# Fitting a minibinder to a threonyl-tRNA synthetase editing domain

The surface this binder covers is a group of β-strands and neighbouring loops, with aromatic, aliphatic and charged side chains. It belongs to a bacterial protein containing a threonyl-tRNA synthetase editing domain. All structures and binding effects described here are computed, not measured.

Target sequence: MRLLCFQAKRFRWKSFSKTLLDVPDQDVEEEIHETVVVFLHAEASDEASERRSSVQRQTLKHVKWLANKRGLKNIVLHSFAHLGGQAASPGFTENFMNEIAQRLGETGYSVRQTPFGYFCEWDLSVYGDSLAKVWKEIN

Starting binder, 74 residues: MTEEERQWDAFRYFVEITRLSGRLDNLRAAGDGFEAEIRATERELRRVEAEARRRHPGFKTQTFTFRIRRAPAQ

A model of the two together, with the target as the first chain:
Amino acid sequence: MRLLCFQAKRFRWKSFSKTLLDVPDQDVEEEIHETVVVFLHAEASDEASERRSSVQRQTLKHVKWLANKRGLKNIVLHSFAHLGGQAASPGFTENFMNEIAQRLGETGYSVRQTPFGYFCEWDLSVYGDSLAKVWKEIN
Amino acid sequence: MTEEERQWDAFRYFVEITRLSGRLDNLRAAGDGFEAEIRATERELRRVEAEARRRHPGFKTQTFTFRIRRAPAQ
């Protein structure tokens, strides 16, 4: 699992084009302020059943830690296959992201996801602090 | 190169710089025995930063805004 996380002043996204054939048509544009933005790349090795709870636990811990460091309650999850490594299946990735979103929502965060299976236009404005951009690999 | 392609290319440099900075922090926190890896990572980080500034005048690693309209075709 590879995560590129931001403490963002502003994140806007707009659905642009499908990257998967079997996803619903979506025409969305949303803008969120003072949010963690998670660029998430699930890797093929993350599909191993013995790793799943550990990868989920470490992902939740990392995202909560980063949000709490700036007192942020908003989180946006974004599937982003350009962080390198061999990608997990779309089905696994979508399910994993839905589970993360549910668990974060249960623990007091306002969680949104960009449209899965879409390339989105997006604007990202990041704080200047050293924790405003964090790379995490979960092995 | 279009403005969209330029923005995407600048963002890719930003991702790599962030990855190398995080690796460097992890190596430094691991304690003694990683001095060679630290120096190699520092050299690579400086190389990538210099390339980013050369290719993208005004490139910043601090407060910034990225606007991505589309990924390059692959």

The binder's first helix lays Trp8, Phe11, Phe14, Val15, Thr18 and Arg19 against the target. Binder residues 64 to 68 run alongside a target strand, making backbone hydrogen bonds to its Val126, Leu124 and Trp122.

Every substitution is in the binder. Each design is built from, and compared with, the baseline: the best design so far, initially the starting binder.

## 1. p.Phe11Asp and p.Arg69Ala

Q: Would p.Phe11Asp with p.Arg69Ala be expected to raise or lower binding?

A: Lower it, most likely, so the baseline stays. Binder Phe11 sits among target Phe6, Phe39, Phe80 and Trp122, while the binder's loop residue Arg69 forms salt bridges with target Glu121 and Asp123. The variant cannot be placed reliably on the target. Burying a charge and removing salt bridges could both be costly, but their effects cannot be separated here.

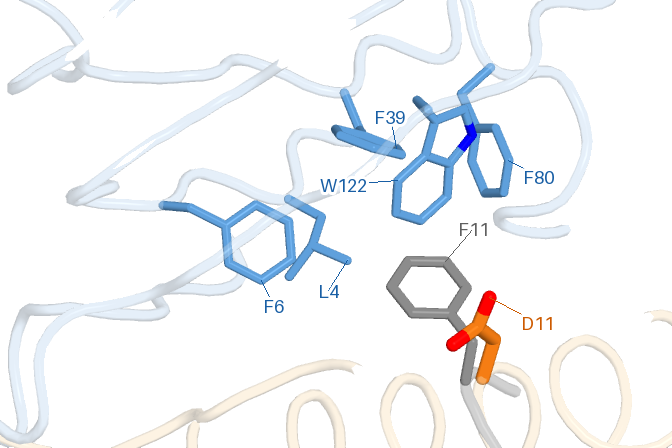
p.Phe11Asp laid onto the earlier pose, with the old side chain gray, the new one orange, and target Leu4, Phe6, Phe39, Phe80 and Trp122 blue. Each close-up shows one of several predicted models, with close polar atoms joined by dashes; the discussion ignores those that don't recur across predictions.

## 2. p.Val15Glu and p.Phe66Leu

Q: For binding, is p.Val15Glu with p.Phe66Leu an upgrade or a downgrade?

A: A large predicted downgrade, and neither is kept. In the baseline, the binder's helical Val15 rests on target Leu4, and its strand residue Phe66 on target Trp122. No dependable pose emerges for the variant. Glutamate brings charge to a greasy contact and leucine removes an aromatic ring, so either may contribute.

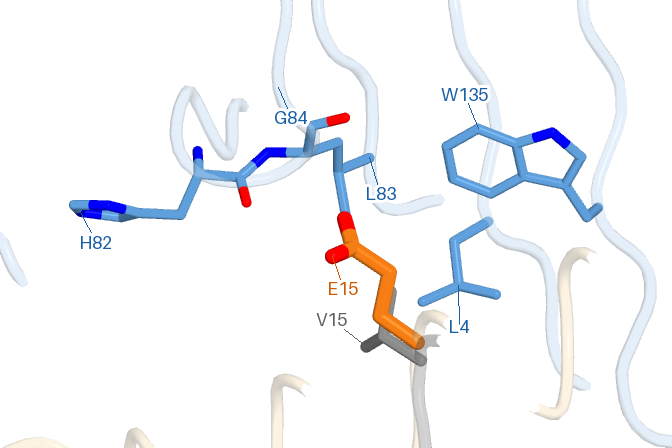
p.Val15Glu with target Leu4, His82, Leu83 and Trp135.

## 3. p.Thr63Gly

Q: With p.Thr63Gly, is binding tightened or loosened?

A: Greatly tightened, by the prediction, and this becomes the baseline. In the binder loop leading into the strand, Thr63 only grazes target Val126 and Gly128. Glycine grazes these and target Tyr127, so the contacts do not explain the gain. Glycine can adopt backbone angles that are difficult for other residues, which may ease the loop into position.

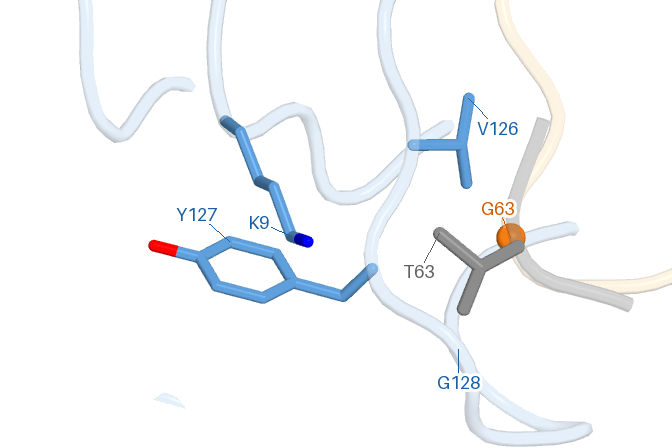
p.Thr63Gly with target Lys9, Val126, Tyr127 and Gly128.

## 4. p.Phe11Arg

Q: Relative to the baseline, should p.Phe11Arg raise or lower predicted binding?

A: Lower it sharply, so Phe11 stays. This helix residue normally fits among target Phe6, Phe39, Phe80 and Trp122, and with arginine the binder's placement becomes uncertain. Designs with either charge here fare poorly, suggesting that the pocket needs a nonpolar occupant.

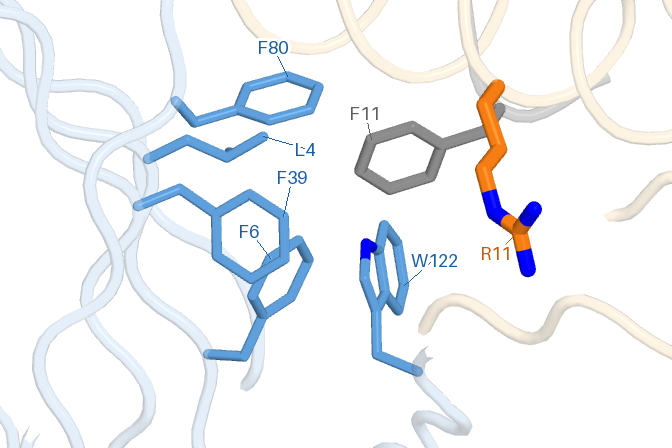
p.Phe11Arg laid onto the earlier pose, with target Phe6, Phe39, Phe80 and Trp122.

## 5. p.Arg19Tyr and p.Gly63Ser

Q: Is the design with p.Arg19Tyr and p.Gly63Ser an upgrade or a downgrade?

A: A steep downgrade in computed binding, and it is dropped. Binder Tyr19 lies against target Trp135 as arginine does, Ser63 only brushes the target, and binder Thr65 gains packing against target Ser125. These contacts offer no clear cause. The loss of glycine's flexibility, arginine's charge or both may be responsible.

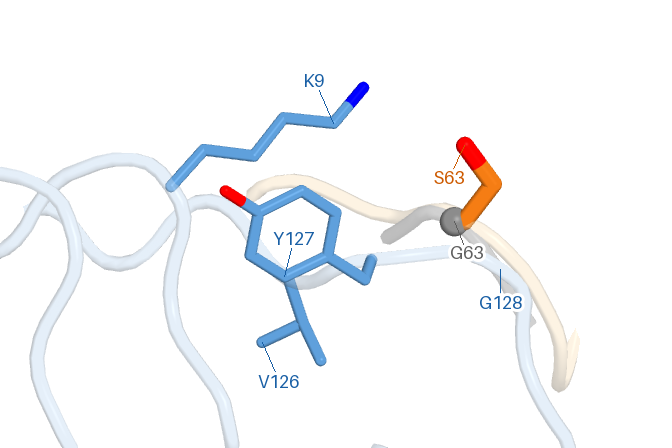
p.Gly63Ser with target Lys9, Val126, Tyr127 and Gly128.

## 6. p.Ala73Pro

Q: Does p.Ala73Pro tighten or loosen binding?

A: Seemingly neither in the model, so the baseline keeps alanine. Position 73 lies in the binder's tail, where neither residue makes lasting contact with the target. Stiffening the backbone there probably matters little to the interface.

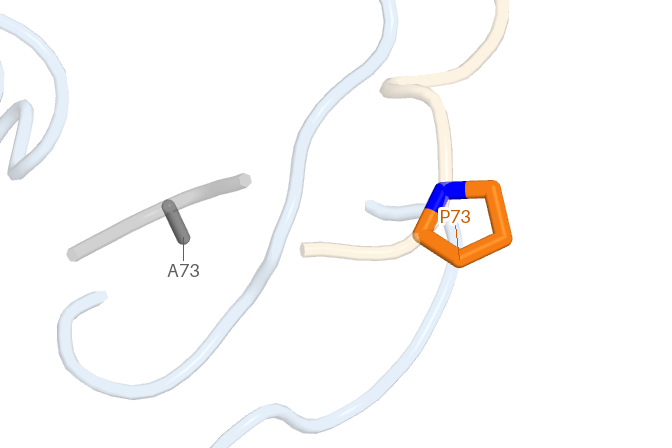
p.Ala73Pro, with the old binder laid onto the new pose and no target residue near enough to draw.

## 7. p.Arg19Asp and p.Gln62Glu

Q: Would p.Arg19Asp with p.Gln62Glu be expected to raise or lower binding?

A: Lower it by a wide margin, and both are discarded. In the baseline, binder Arg19 leans on target Trp135, while the binder's loop residue Gln62 skims target Gly128, Asp129, Ser130 and Lys133. The variant has no trustworthy pose. Both substitutions add negative charge near acidic target residues, Glu137 and Asp129 respectively, so repulsion is plausible.

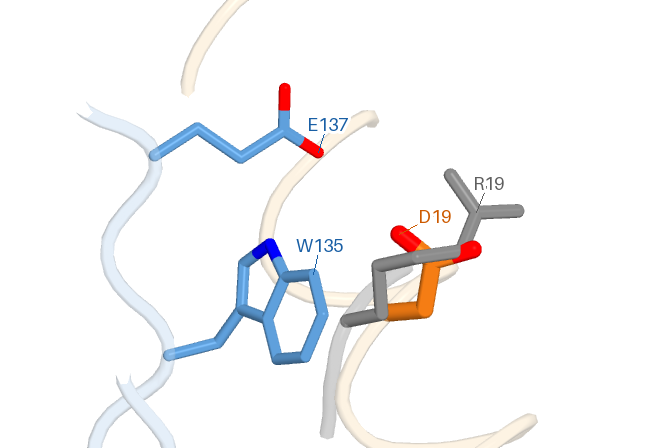
p.Arg19Asp with target Trp135 and Glu137.

## 8. p.Ser21Glu and p.Ala71Pro

Q: For binding, is p.Ser21Glu with p.Ala71Pro an upgrade or a downgrade?

A: A predicted upgrade, and both join the baseline. On the binder helix, Ser21 has no stable partner, whereas the longer, acidic Glu21 forms a salt bridge with target Lys133. In the binder's tail, Ala71 hardly reaches target Phe119, but proline's ring settles against both it and target Phe16.

Binder Trp8 and Phe64 also gain packing against target Phe119 and Lys133 respectively, while binder Thr61 loses its backbone hydrogen bond to that lysine. Either substitution could account for the improvement.

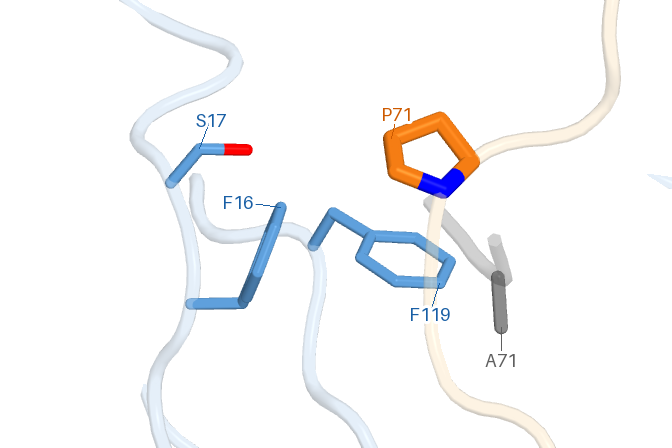
p.Ala71Pro, with the old binder laid onto the new pose, beside target Phe16, Ser17 and Phe119.

## 9. p.Thr18Phe

Q: With p.Thr18Phe, is binding tightened or loosened?

A: Loosened, by the look of the model, so threonine stays. The new ring on the helix keeps threonine's contact with target Leu4 and reaches target Lys133. That lysine, however, loses its salt bridge to binder Glu21 and its packing with binder Phe14. The bulk seems to displace useful partners, a cost that a new hydrogen bond from binder Arg69 to the backbone of target Trp122 apparently cannot repay.

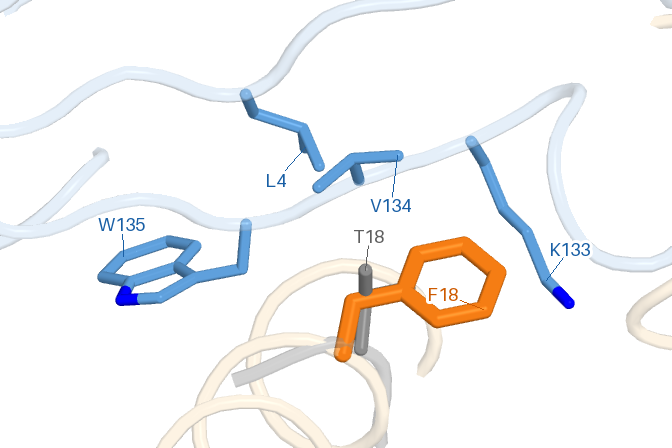
p.Thr18Phe with target Leu4, Lys133, Val134 and Trp135.

## 10. p.Arg19Trp

Q: Would p.Arg19Trp be expected to raise or lower binding?

A: Lower it, most likely, and the baseline holds. Tryptophan preserves the helix's contact with target Trp135 and adds a hydrogen bond to target Glu137, so contacts alone do not account for the decline. Tyrosine, aspartate and tryptophan all remove a positive charge near that glutamate, which may be why arginine is preferred.

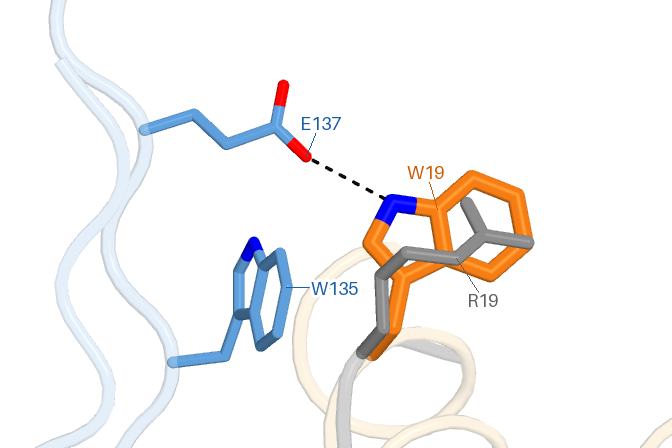
p.Arg19Trp with target Trp135 and Glu137.

## 11. p.Phe66Trp

Q: Is the p.Phe66Trp design an upgrade or a downgrade?

A: A downgrade in predicted binding, and it is set aside. On the binder strand, tryptophan keeps the contact with target Trp122 and the backbone bond to target Leu124, and now also presses against that leucine. Binder Thr61 regains its bond to target Lys133, but binder Phe64 loses its packing against target Phe6, Val126 and Lys133. The larger ring may gain its contact at a neighbour's expense.

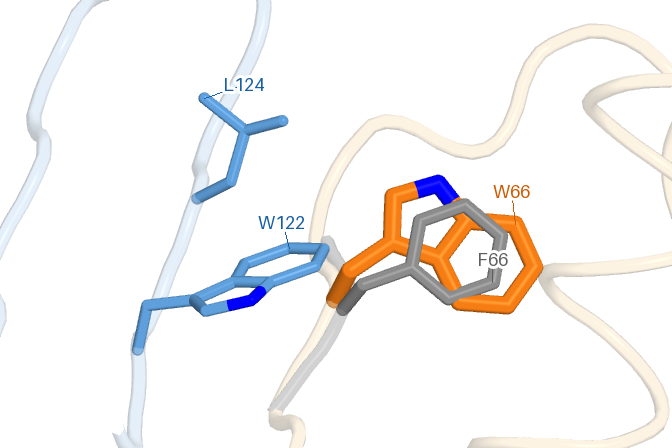
p.Phe66Trp with target Trp122 and Leu124.

## 12. p.Phe14Gln

Q: Does p.Phe14Gln tighten or loosen binding?

A: It tightens predicted binding and enters the baseline. On the binder helix, Phe14 lies against target Phe6 and Lys133, and glutamine trades that packing for a hydrogen bond to the lysine. Binder Val15 gains contact with target Leu4, binder Thr18 with target Val134, and the backbone of binder Thr61 bonds to target Lys133. Binder Phe66 loses its contact with target Trp122.

An amide suits lysine's charged tip, and the slimmer side chain may also let the helix settle more snugly.

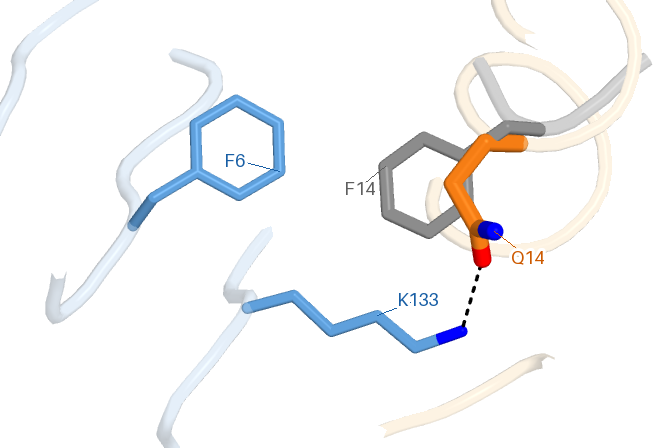
p.Phe14Gln with target Phe6 and Lys133.

## 13. p.Glu21Lys and p.Phe64Val

Q: Should p.Glu21Lys with p.Phe64Val raise or lower modelled binding?

A: Lower it, most likely, so neither is kept. Reversing the charge at binder position 21 removes the salt bridge to target Lys133. In the binder loop, Val64 retains its backbone bond and packing with target Val126 but lacks phenylalanine's reach to target Phe6 and Lys133. Either loss could matter. Nearby, binder Thr65 loses its hydrogen bond to target Ser125, while binder Phe66 returns to target Trp122.

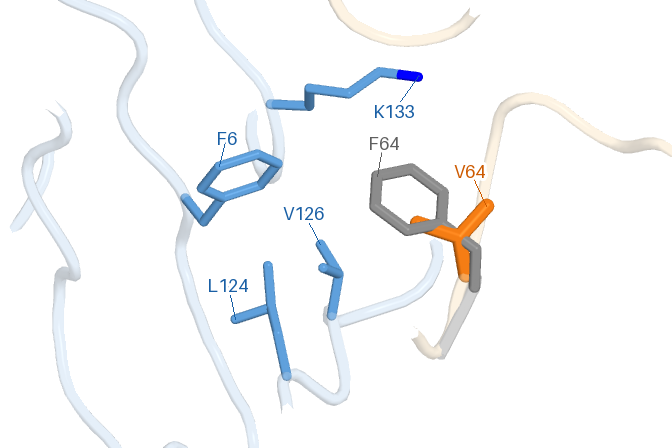
p.Phe64Val with target Phe6, Leu124, Val126 and Lys133.

## 14. p.Gly63Phe and p.Ile68Leu

Q: For binding, is p.Gly63Phe with p.Ile68Leu an upgrade or a downgrade?

A: A major predicted downgrade, leaving the baseline unchanged. Binder Phe63 rests on target Tyr127 and Gly128, which glycine only skims, and binder Leu68 keeps isoleucine's backbone bond and packing with target Trp122. Binder Gln62 and Phe66 gain contacts too, so the contacts leave the decline unexplained. Losing glycine may strain the loop, or leucine may suit the strand less well than β-branched isoleucine.

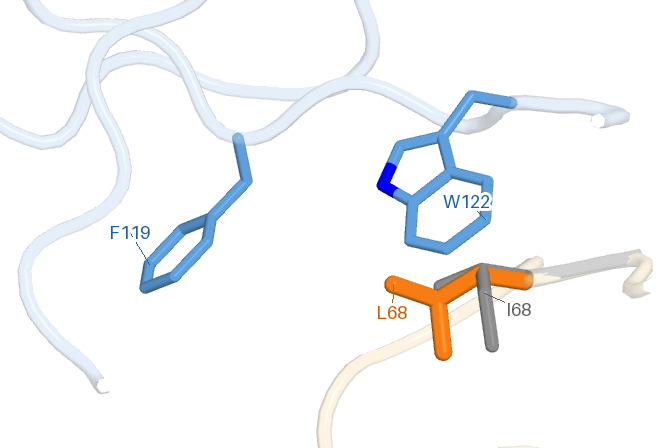
p.Ile68Leu with target Phe119 and Trp122.

## 15. p.Trp8Leu and p.Ile68Tyr

Q: With p.Trp8Leu and p.Ile68Tyr, is binding tightened or loosened?

A: Greatly loosened, by the prediction, and both are dropped. On the binder helix, Leu8 keeps tryptophan's contacts with target Phe80 and His82 but misses target Phe119. Binder Tyr68 reaches that ring while still holding target Trp122. Binder Pro71 and Phe64 lose contact with target Phe119 and Lys133 respectively, although binder Arg12 and Val15 gain contacts with target His82 and Leu83. Either size change may upset the fit around target Phe119.

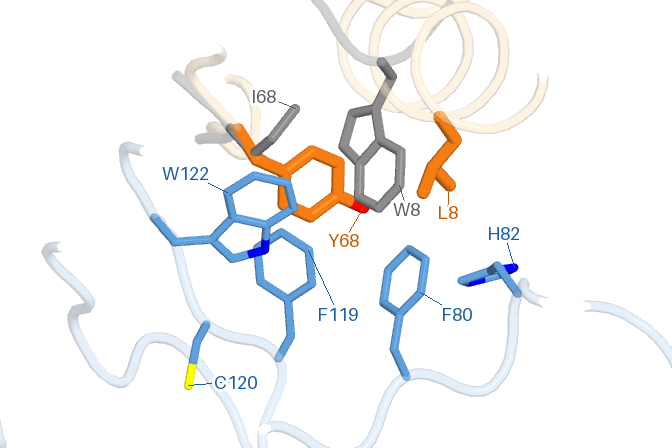
p.Trp8Leu and p.Ile68Tyr with target Phe80, His82, Phe119 and Trp122.

## 16. p.Arg12Met

Q: Would p.Arg12Met be expected to raise or lower binding?

A: Neither; predicted binding is about the same, and arginine stays. On the binder helix, Arg12 has no persistent target partner, whereas methionine lies against target His82. The added contact seems to bring little net benefit.

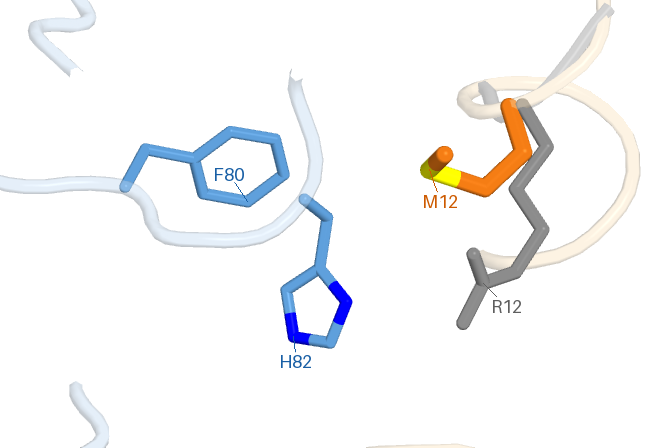
p.Arg12Met with target Phe80 and His82.

## 17. p.Thr18Phe

Q: With Gln14 now in the binder, is p.Thr18Phe an upgrade or a downgrade?

A: A large downgrade in computed binding, and it is not kept. Binder Thr18 now touches target Leu4, Lys133, Val134 and Trp135, and phenylalanine exchanges the Val134 contact for target Phe6. Binder Gln14 loses its hydrogen bond to target Lys133 and binder Val15 leaves target Leu4, although binder Phe66 regains target Trp122. As in design 9, the ring appears to crowd out one of the lysine's polar partners.

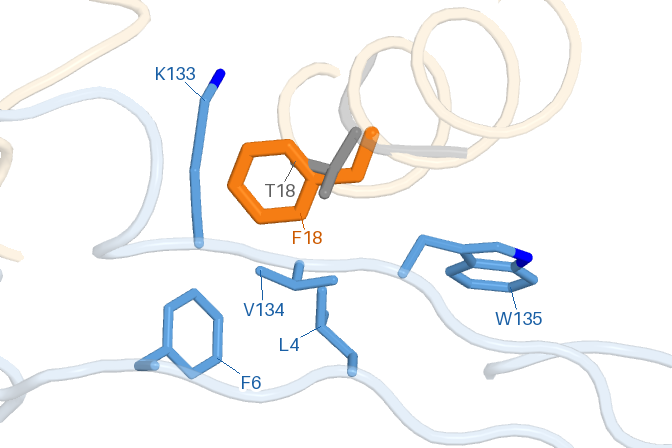
p.Thr18Phe with target Leu4, Phe6, Lys133, Val134 and Trp135.

## The best design and what the target wants

Design 12 ranks best, with a confidently modelled interface and far better predicted binding than the start. It carries p.Phe14Gln, p.Ser21Glu, p.Thr63Gly and p.Ala71Pro.

Final sequence: MTEEERQWDAFRYQVEITRLEGRLDNLRAAGDGFEAEIRATERELRRVEAEARRRHPGFKTQGFTFRIRRPPAQ

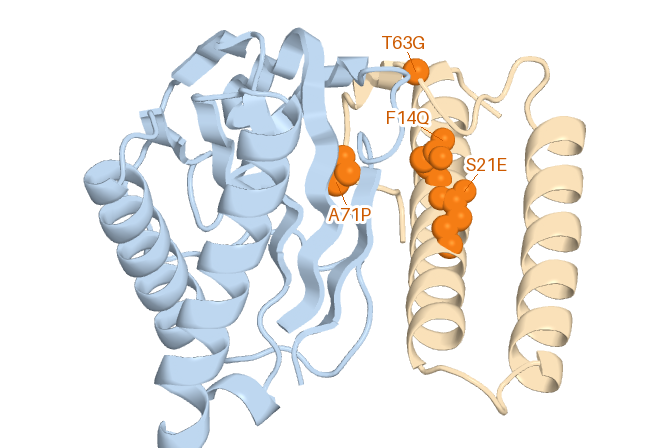
The whole final complex, with the target pale blue, the binder pale orange and side chains that differ from the start as orange spheres.

The predictions favor a nonpolar centre on the binder helix: Phe11 in the target's aromatic pocket, Trp8 across target Phe80, His82 and Phe119, and Val15 on target Leu4. Alongside, binder Phe64, Phe66 and Ile68 pair their backbones with the target strand, preceded by a flexible Gly63. Binder Arg69 then meets target Asp123, and binder Pro71 rests on target Phe119.

Around target Lys133, the predictions favor polar partners, binder Gln14 and Glu21, with a compact Thr18 between them. Beside target Trp135, they favor the binder's long, positive Arg19. The evidence is most direct at binder positions 11, 14, 18, 19, 63 and 66, each changed alone; the other preferences rest on paired substitutions.

The predictions argue against charge in the nonpolar centre, replacing binder Gly63 or Arg19, and larger rings at positions 18 and 66, where new contacts come at the expense of those their neighbours already make.